Nanobody Mutations at the D111 Site of a PDZ Domain-Containing Protein

The most distinctive residue of this site is an acidic aspartate on a target helix, followed by a small alanine and a serine. The target is the PDZ domain-containing protein from Saccharicrinis fermentans, and the sequence shown may be one domain of it. The binder is a nanobody, numbered sequentially along its chain. No experiment lies behind these pages: structures and effects on binding alike are computed by models, not measured.

Target sequence: MQISRKKKYTLHFTVDGSEPTIHSPLYSGTIKLTQSTHIKTQTFDSNGNPVGFTNEARFNKVNKVEYPSWYSTLLAGKYTGSQKKEATKAIKMMVNGALMVNIADDPDLIDASGGYNTGCFIRSIDPLKGKAWLDAGLSETWIIQQVNNNDVHNTSELQDILQENVGKTIHIKAVRNYGQNIFKIKL
Starting nanobody, the first reference: DVQLVESGGGLVQPGGSLRLSCAASGRGSKFFVSGWFRQAPGKAREFVVAITLFGKTQDAVSLEGRFTISRDNAKNTVYLQINSLRPEDTAVYYCASTHLYDDNLFEREDFYQYWGQGTLVTVSS

Co-folded model of the target and the binder:
Amino acid sequence: MQISRKKKYTLHFTVDGSEPTIHSPLYSGTIKLTQSTHIKTQTFDSNGNPVGFTNEARFNKVNKVEYPSWYSTLLAGKYTGSQKKEATKAIKMMVNGALMVNIADDPDLIDASGGYNTGCFIRSIDPLKGKAWLDAGLSETWIIQQVNNNDVHNTSELQDILQENVGKTIHIKAVRNYGQNIFKIKL
Amino acid sequence: DVQLVESGGGLVQPGGSLRLSCAASGRGSKFFVSGWFRQAPGKAREFVVAITLFGKTQDAVSLEGRFTISRDNAKNTVYLQINSLRPEDTAVYYCASTHLYDDNLFEREDFYQYWGQGTLVTVSS
Repeated sequence: MQISRKKKYTLHFTVDGSEPTIHSPLYSGTIKLTQSTHIKTQTFDSNGNPVGFTNEARFNKVNKVEYPSWYSTLLAGKYTGSQKKEATKAIKMMVNGALMVNIADDPDLIDASGGYNTGCFIRSIDPLKGKAWLDAGLSETWIIQQVNNNDVHNTSELQDILQENVGKTIHIKAVRNYGQNIFKIKL
Repeated sequence: DVQLVESGGGLVQPGGSLRLSCAASGRGSKFFVSGWFRQAPGKAREFVVAITLFGKTQDAVSLEGRFTISRDNAKNTVYLQINSLRPEDTAVYYCASTHLYDDNLFEREDFYQYWGQGTLVTVSS
């Protein structure tokens, strides 16, 4: 006689910023967002006990997208081929071995992320030069929004903050998948 | 707002090849992950292959590499190339896409937020 010992975890969520409980809606593959939403998620074990951190995200439904003027002109078809190519490139910056983009400047990334529109999007991480990011648990598609509880709006600000804190441990708030996490990075 | 529309299904001979397309349209129709699933008559829907916005792919191991996914970002379209078709590949093929990113979850149906209506592939026996 064999007894199964497989544990089953469930993921529950809220859309109003309240703390999820075992009675909150079960995540089953679809969360329809009809308005700007503050989502929290929490994993529970088979006994109903929370496991790990509560994750959160603020999802802003973009009913009216404000693009940079060059992008609006591109959509209207007013650039030449070479001007189009230059105008569609978001500015990429290497920040301590991670290639980053200001998500606000990239409408495709805003769409791909499900509506995040502020912060530094991690496009890729060099496995050698960016080891500190990887060791902290960051990876591609995380969007850095704060360092030590201070908002970060672009990659130049982030780079400056990191230079000011060389040799220190800092806390990075990043968002992805309608959730957030705090990452500790030793600089 | 988001629509995924598959095309390219039809009747093919065993050993043949077929290319399916999934065109995405509407606001919010760029995705971190897009994939293909299939459902054979009388069976559960199963994972075939996925691709990320940045070109990383993941295939179902049981399909022996006969299924290749690709994407054209300019056309906002994902393709499924099916080679060496067999009668057991007869199924409705579904395109699926999501704004979520977790490379441990690409094979799960509940990871994908948007689905097409499906396109039928029939391989004559």

The aspartate is target D111, next to A112 and S113. In the starting model, binder K30 and F32 (CDR1) and H99 (CDR3) lie against this stretch. Binder F54 (CDR2) covers target L109, F121 and R123, while L100, Y101 and Q113 (CDR3) reach target E140, T141, N177 and Y178.

1. Problem: A variant carries two CDR3 mutations, H to N at position 99 and D to N at position 110. How does it compare with the reference? Solution: Predicted affinity decreases sharply, and the reference stays. H99's side chain hydrogen-bonds to the backbone of target D111 and A112 and packs against A112, S113 and G114. N99 keeps none of this, making only a backbone hydrogen bond to N177, while N110 finds new contacts at target Y9 and T10. Losing the helix contacts probably hurts, but the two mutations cannot be separated.

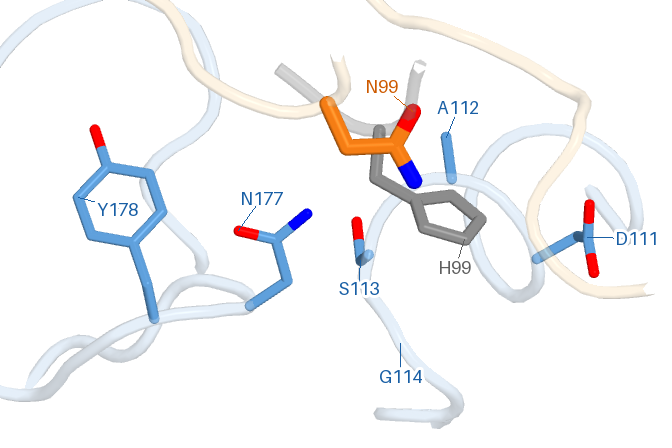
Close-up of H99N, with the old side chain gray, the new one orange and target residues including D111, A112 and N177 blue. Only one of the repeated predictions is pictured each time, with dashes for its possible hydrogen bonds; the text goes by what most predictions agree on, which may be fewer bonds.

2. Problem: The mutation is F to E at position 54, in CDR2. Does a charged side chain serve here? Solution: The variant ranks far worse, so the reference is unchanged. F54 packs on target L109, F121 and R123. For E54 the model offers no dependable pose, so its contacts cannot be compared. A likely reason is that a negative charge is a poor substitute for an aromatic ring beside L109 and F121.

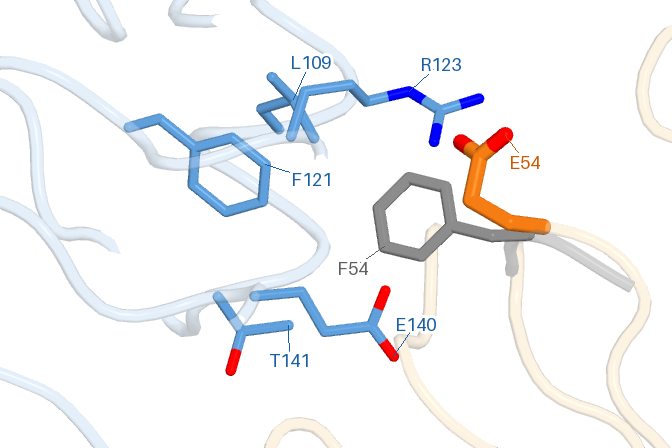
Close-up of F54E, laid onto the earlier design's pose, with target L109, F121 and R123.

3. Problem: Two mutations come together, R to W at position 27 (CDR1) and F to G at position 54 (CDR2). What is the effect? Solution: It is strongly negative by prediction, and the reference stands. R27 has no steady target contact, whereas F54 has the packing just described, which glycine has no side chain to replace. That loss may contribute, but the pose is again unreliable and W27 could share the blame.

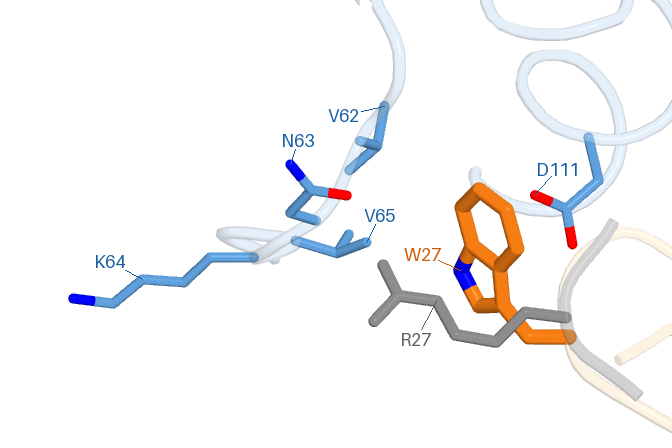
Close-up of R27W, laid onto the earlier design's pose, with target residues including V62, K64 and D111.

4. Problem: Position 99 returns with a single mutation, H to K. Is lysine a better or a poorer choice than histidine? Solution: It is a better predicted binder and becomes the reference. K99 still hydrogen-bonds to the backbone of target D111 and packs on A112, and it adds a salt bridge with D111. The pose shifts: K30 gains a salt bridge with D108 and a backbone hydrogen bond to D111, S29 gains a backbone hydrogen bond to D111, and Q113 loses its bond to Y178. The positive charge of lysine plausibly suits this acidic stretch.

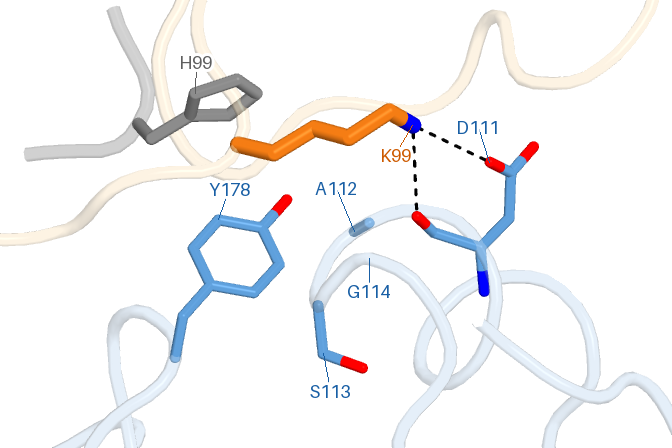
Close-up of H99K, with target D111, A112, S113, G114 and Y178.

5. Problem: Next come F to V at position 32 (CDR1) and Y to K at position 101 (CDR3). Can the interface absorb both? Solution: The variant is predicted to impair binding severely, and it is not carried forward. In the reference, F32 packs on target A112, S113, F121 and T141. Y101 hydrogen-bonds to E140, packs on E140, T141 and R176, and makes a backbone hydrogen bond to N177. The variant has no trustworthy pose. Both replacements give up an aromatic ring, which may matter, but neither can be singled out.

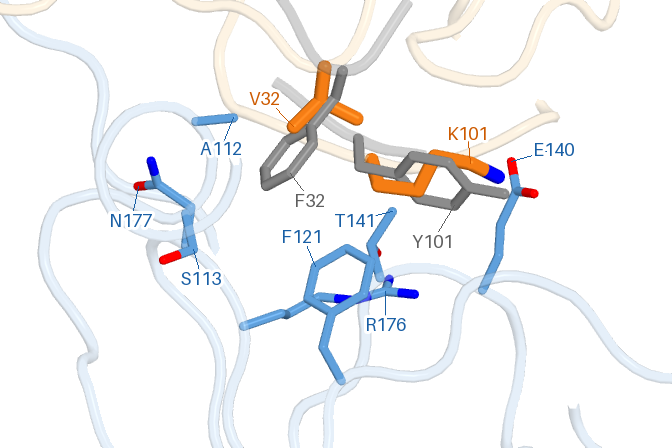
Close-up of Y101K and F32V, with target residues including A112, F121, E140 and R176.

6. Problem: Consider F to Y at position 32, with R to E at position 108 in CDR3. Does the ring's extra hydroxyl matter? Solution: This pair ranks far worse, leaving the reference in place. Y32 packs on the same four target residues as F32, and position 108 has no steady contact before or after. Elsewhere, Y101 loses its packing on R176 and its backbone bond to N177, and S29 loses its bond to D111. The added polar group may fit poorly, though the reversed charge at 108 is an equally open explanation.

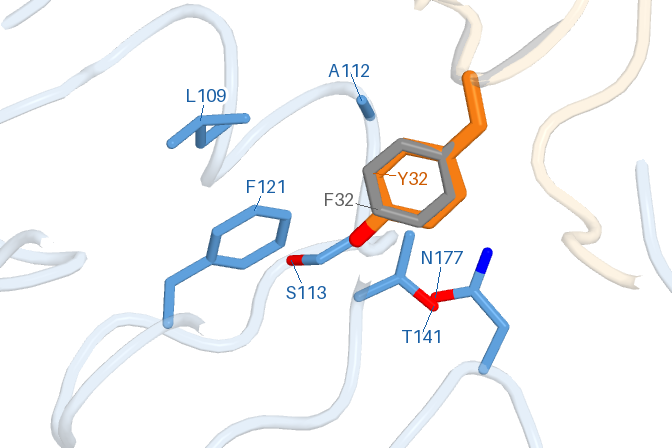
Close-up of F32Y, with the old binder laid onto the new pose and target residues including A112, S113, F121 and T141.

7. Problem: Now Y to T at position 101, alone. How much rests on this tyrosine? Solution: A great deal, it seems: predicted affinity decreases sharply and the reference is kept. T101 packs only on target T141, losing E140, R176 and N177. K99 also loses its packing on A112, and L100 its packing on N177. Threonine is probably too small to span the surface that tyrosine covers.

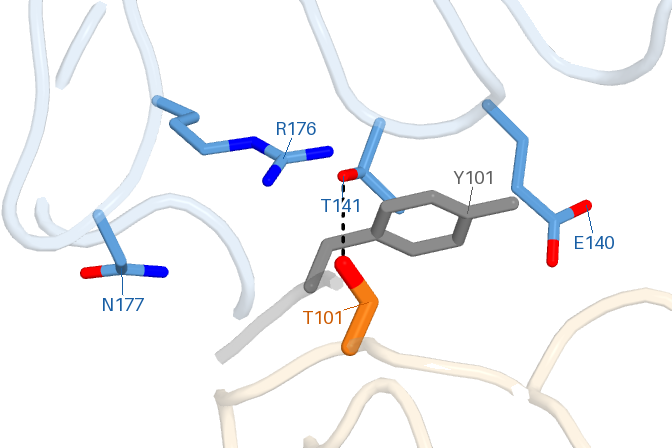
Close-up of Y101T, with target E140, T141, R176 and N177.

8. Problem: Alanine replaces Y at position 101, and L becomes F at position 105, also in CDR3. Is the result any different? Solution: No, the predicted effect is again strongly negative, and the reference remains. A101 packs on target T141 and R176 and makes backbone hydrogen bonds to R176 and N177, but its contacts with E140 are gone. Position 105 touches nothing steadily in either model. The small side chain is the likelier cause, given the previous variant, though F105 is not excluded.

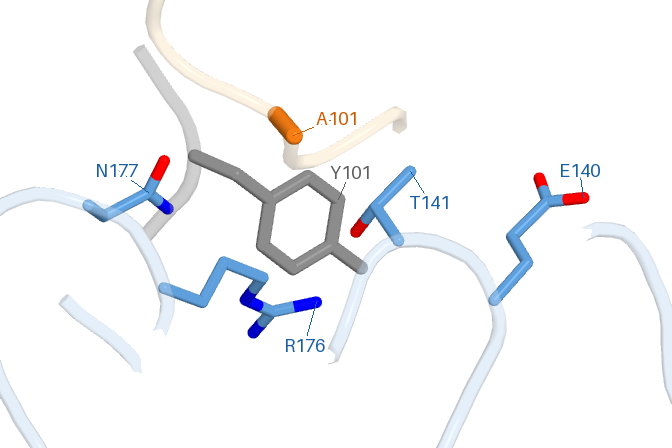
Close-up of Y101A, with target E140, T141, R176 and N177.

9. Problem: The mutations are F to P at position 32 and D to Y at position 102, in CDR3. Will proline do in place of phenylalanine? Solution: The pair is a far poorer predicted binder, and the reference holds. F32's packing has no reliable counterpart, because the variant's pose is uncertain. Proline is smaller and not aromatic, which may cost contact with target F121. D102 has no steady contact to lose, but Y102 could still contribute.

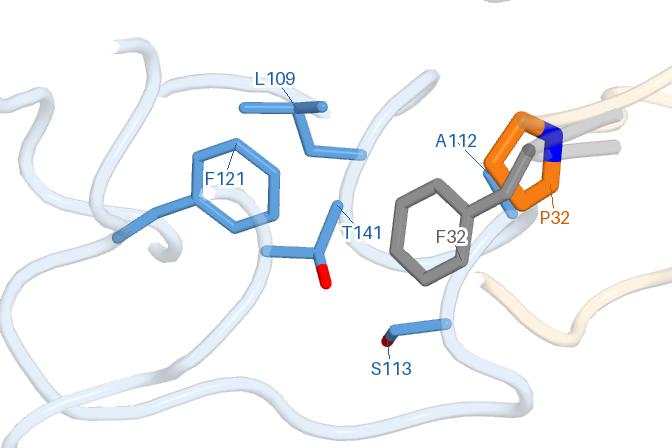
Close-up of F32P, laid onto the earlier design's pose, with target residues including A112, S113, F121 and T141.

10. Problem: K to N at position 30 (CDR1) is joined by T to Y at position 57 (CDR2). Can a neutral side chain stand in for lysine? Solution: Binding is predicted to be much impaired, so the reference is retained. N30 still packs on target D108, D111 and A112, keeps the backbone bond to D111 and adds a side-chain bond to it. What disappears is the salt bridge with D108. Loss of positive charge may therefore matter, but the whole pose differs and Y57 came along too.

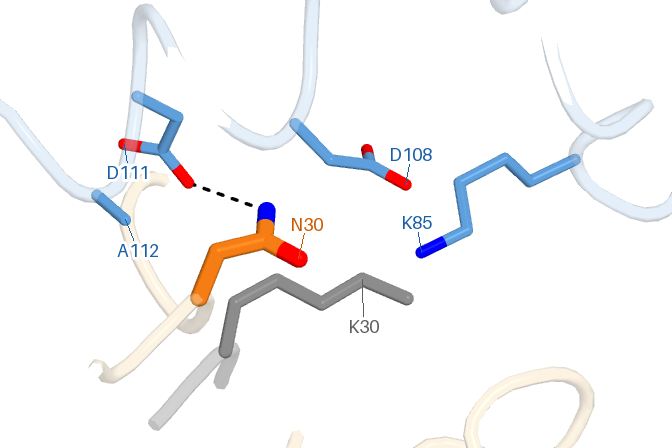
Close-up of K30N, with target K85, D108, D111 and A112.

11. Problem: One mutation, L to G at position 53 in CDR2. L53 makes only slight contact with target L109 and A112, so is it dispensable? Solution: Not by this prediction: the variant ranks far worse and the reference stays. No dependable pose emerges, and the slight contacts alone do not explain so large an effect. Glycine removes the side chain and makes the backbone more flexible, which may unsettle the loop.

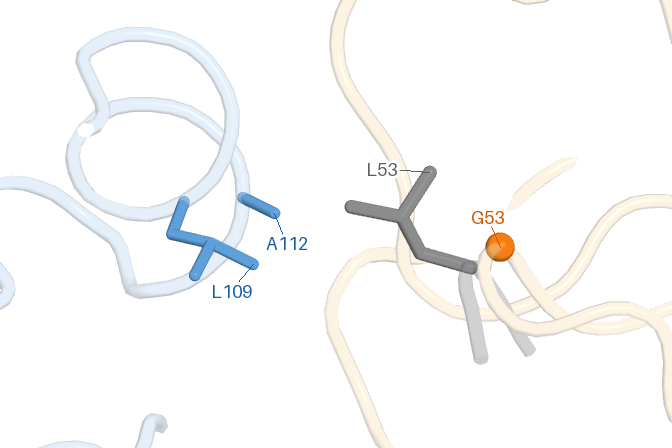
Close-up of L53G, with target L109 and A112.

12. Problem: F to L at position 32 is paired with D to E at position 103, in CDR3. How does leucine fare? Solution: The predicted effect is positive, and this variant becomes the reference. L32 packs on target A112, S113 and T141 but gives up F121. K99 gains packing on G114, while K30 loses its salt bridge with D108. E103 lies near E140, a like charge that would not be expected to help. The contacts do not clearly explain the gain, and it cannot be assigned to either mutation.

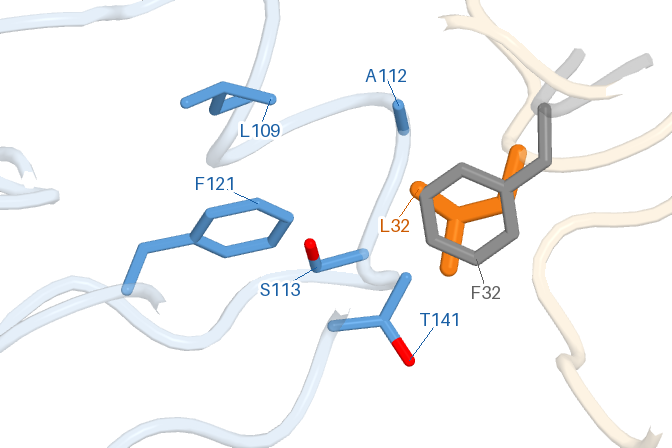
Close-up of F32L, with target L109, A112, S113, F121 and T141.

13. Problem: Two neighbours in CDR1 change, R to W at position 27 and G to K at position 28. Does a new lysine near D111 help? Solution: Predicted affinity falls far, and the reference is unchanged. K28 does pack on target D111, but W27 loses R27's packing on L75. L32 also leaves S113, and K99 leaves G114. A favourable charge near D111 is evidently not sufficient in this model; which mutation does the damage is unclear.

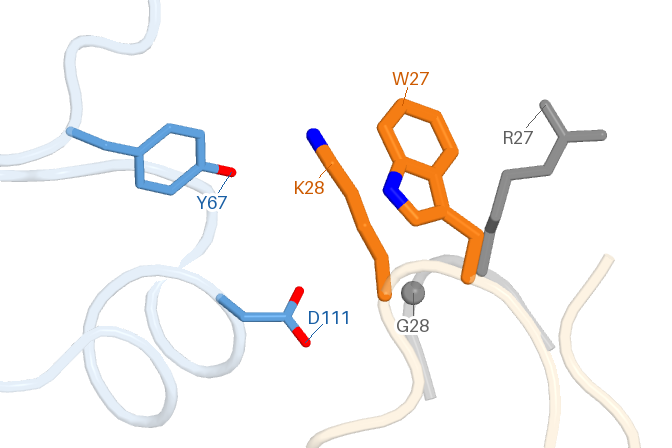
Close-up of G28K and R27W, with the old binder laid onto the new pose and target Y67 and D111.

14. Problem: Tyrosine is tried from the leucine background, L to Y at position 32, along with R to K at position 108. Does the larger ring pay? Solution: It ranks far worse, and the reference is kept. Y32 packs on target A112, S113 and T141 and adds F121, so local contact grows. Yet K99 loses G114 and Y101 loses R176. The polar hydroxyl may again be unwelcome. Position 108 keeps its positive charge and has no steady contact, but its role is not isolated.

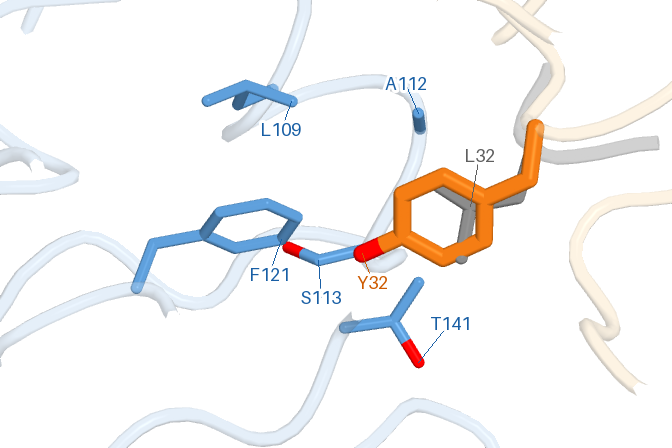
Close-up of L32Y, with target L109, A112, S113, F121 and T141.

15. Problem: L to F at position 53 comes with L to K at position 105. What does a ring do in CDR2? Solution: The variant is a better predicted binder and becomes the reference. F53 packs on target D108, L109 and A112, where L53 made only slight contact, and L32 exchanges T141 for F121. Greater size and hydrophobic surface at 53 plausibly help. K105 has no steady contact, though its share remains unknown.

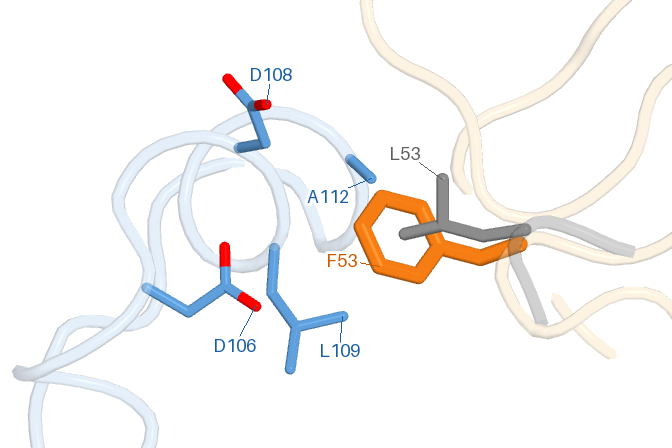
Close-up of L53F, with the old binder laid onto the new pose and target D106, D108, L109 and A112.

16. Problem: K to W at position 30 is combined with D to H at position 59, in CDR2. Can a large ring replace the lysine? Solution: The variant is predicted to bind far more weakly, so the reference stands. W30 packs on the same target residues, D108, D111 and A112, but the salt bridge with D108 and the backbone bond to D111 are lost. H59 also drops D59's slight contact with S36 and K61. Missing positive charge is a reasonable explanation, with H59 as a possible contributor.

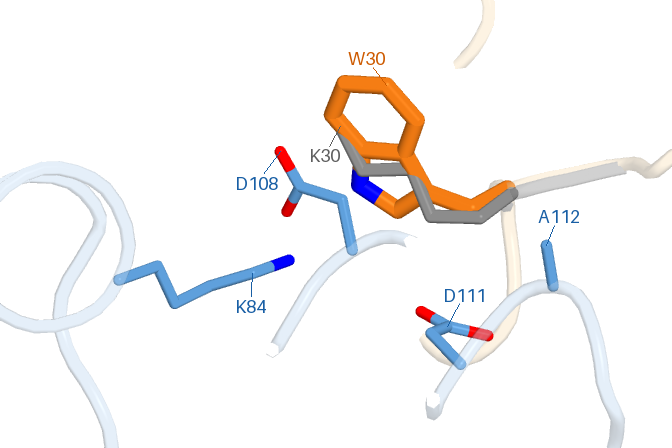
Close-up of K30W, with the old binder laid onto the new pose and target K84, D108, D111 and A112.

The overall best is the variant from problem 15, carrying H99K, F32L, D103E, L53F and L105K. It ranks far better than the starting nanobody, by prediction only.

Final nanobody: DVQLVESGGGLVQPGGSLRLSCAASGRGSKFLVSGWFRQAPGKAREFVVAITFFGKTQDAVSLEGRFTISRDNAKNTVYLQINSLRPEDTAVYYCASTKLYDENKFEREDFYQYWGQGTLVTVSS

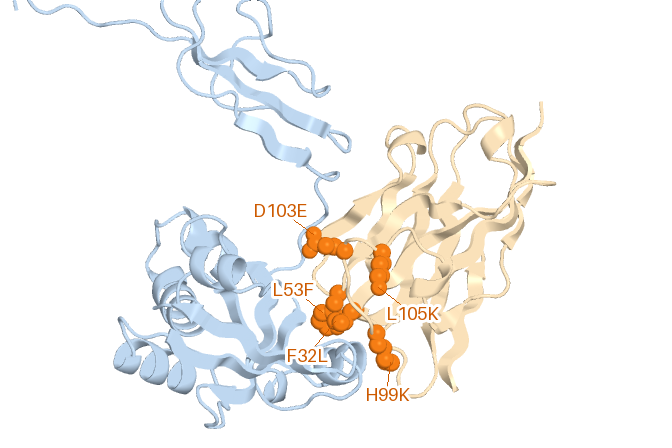
The whole final complex, target pale blue and binder pale orange, with side chains that differ from the start as orange spheres.

What this target wants from a binder, as far as the predictions favor anything, is positive charge beside its acidic helix. Lysine at 99 has the clearest support, since it was tested alone; it meets D111. Lysine at 30 meets D108, and both replacements rank far worse, though each had a companion mutation.

Tyrosine at 101 should stay: threonine alone fails by prediction, and alanine and lysine fail in pairs. It links E140, T141, R176 and N177. In CDR2, the predictions favor phenylalanine at 54 against L109, F121 and R123, and disfavor glutamate there. At 53 they favor a bulky hydrophobic side chain over glycine, with phenylalanine promising but not isolated.

Position 32 favors phenylalanine or leucine. Tyrosine ranks far worse in both backgrounds, and valine and proline also do poorly, always with a second mutation present. Tryptophan at 27 is best avoided, with the same reservation. The effects of positions 103, 105 and 108 remain unresolved.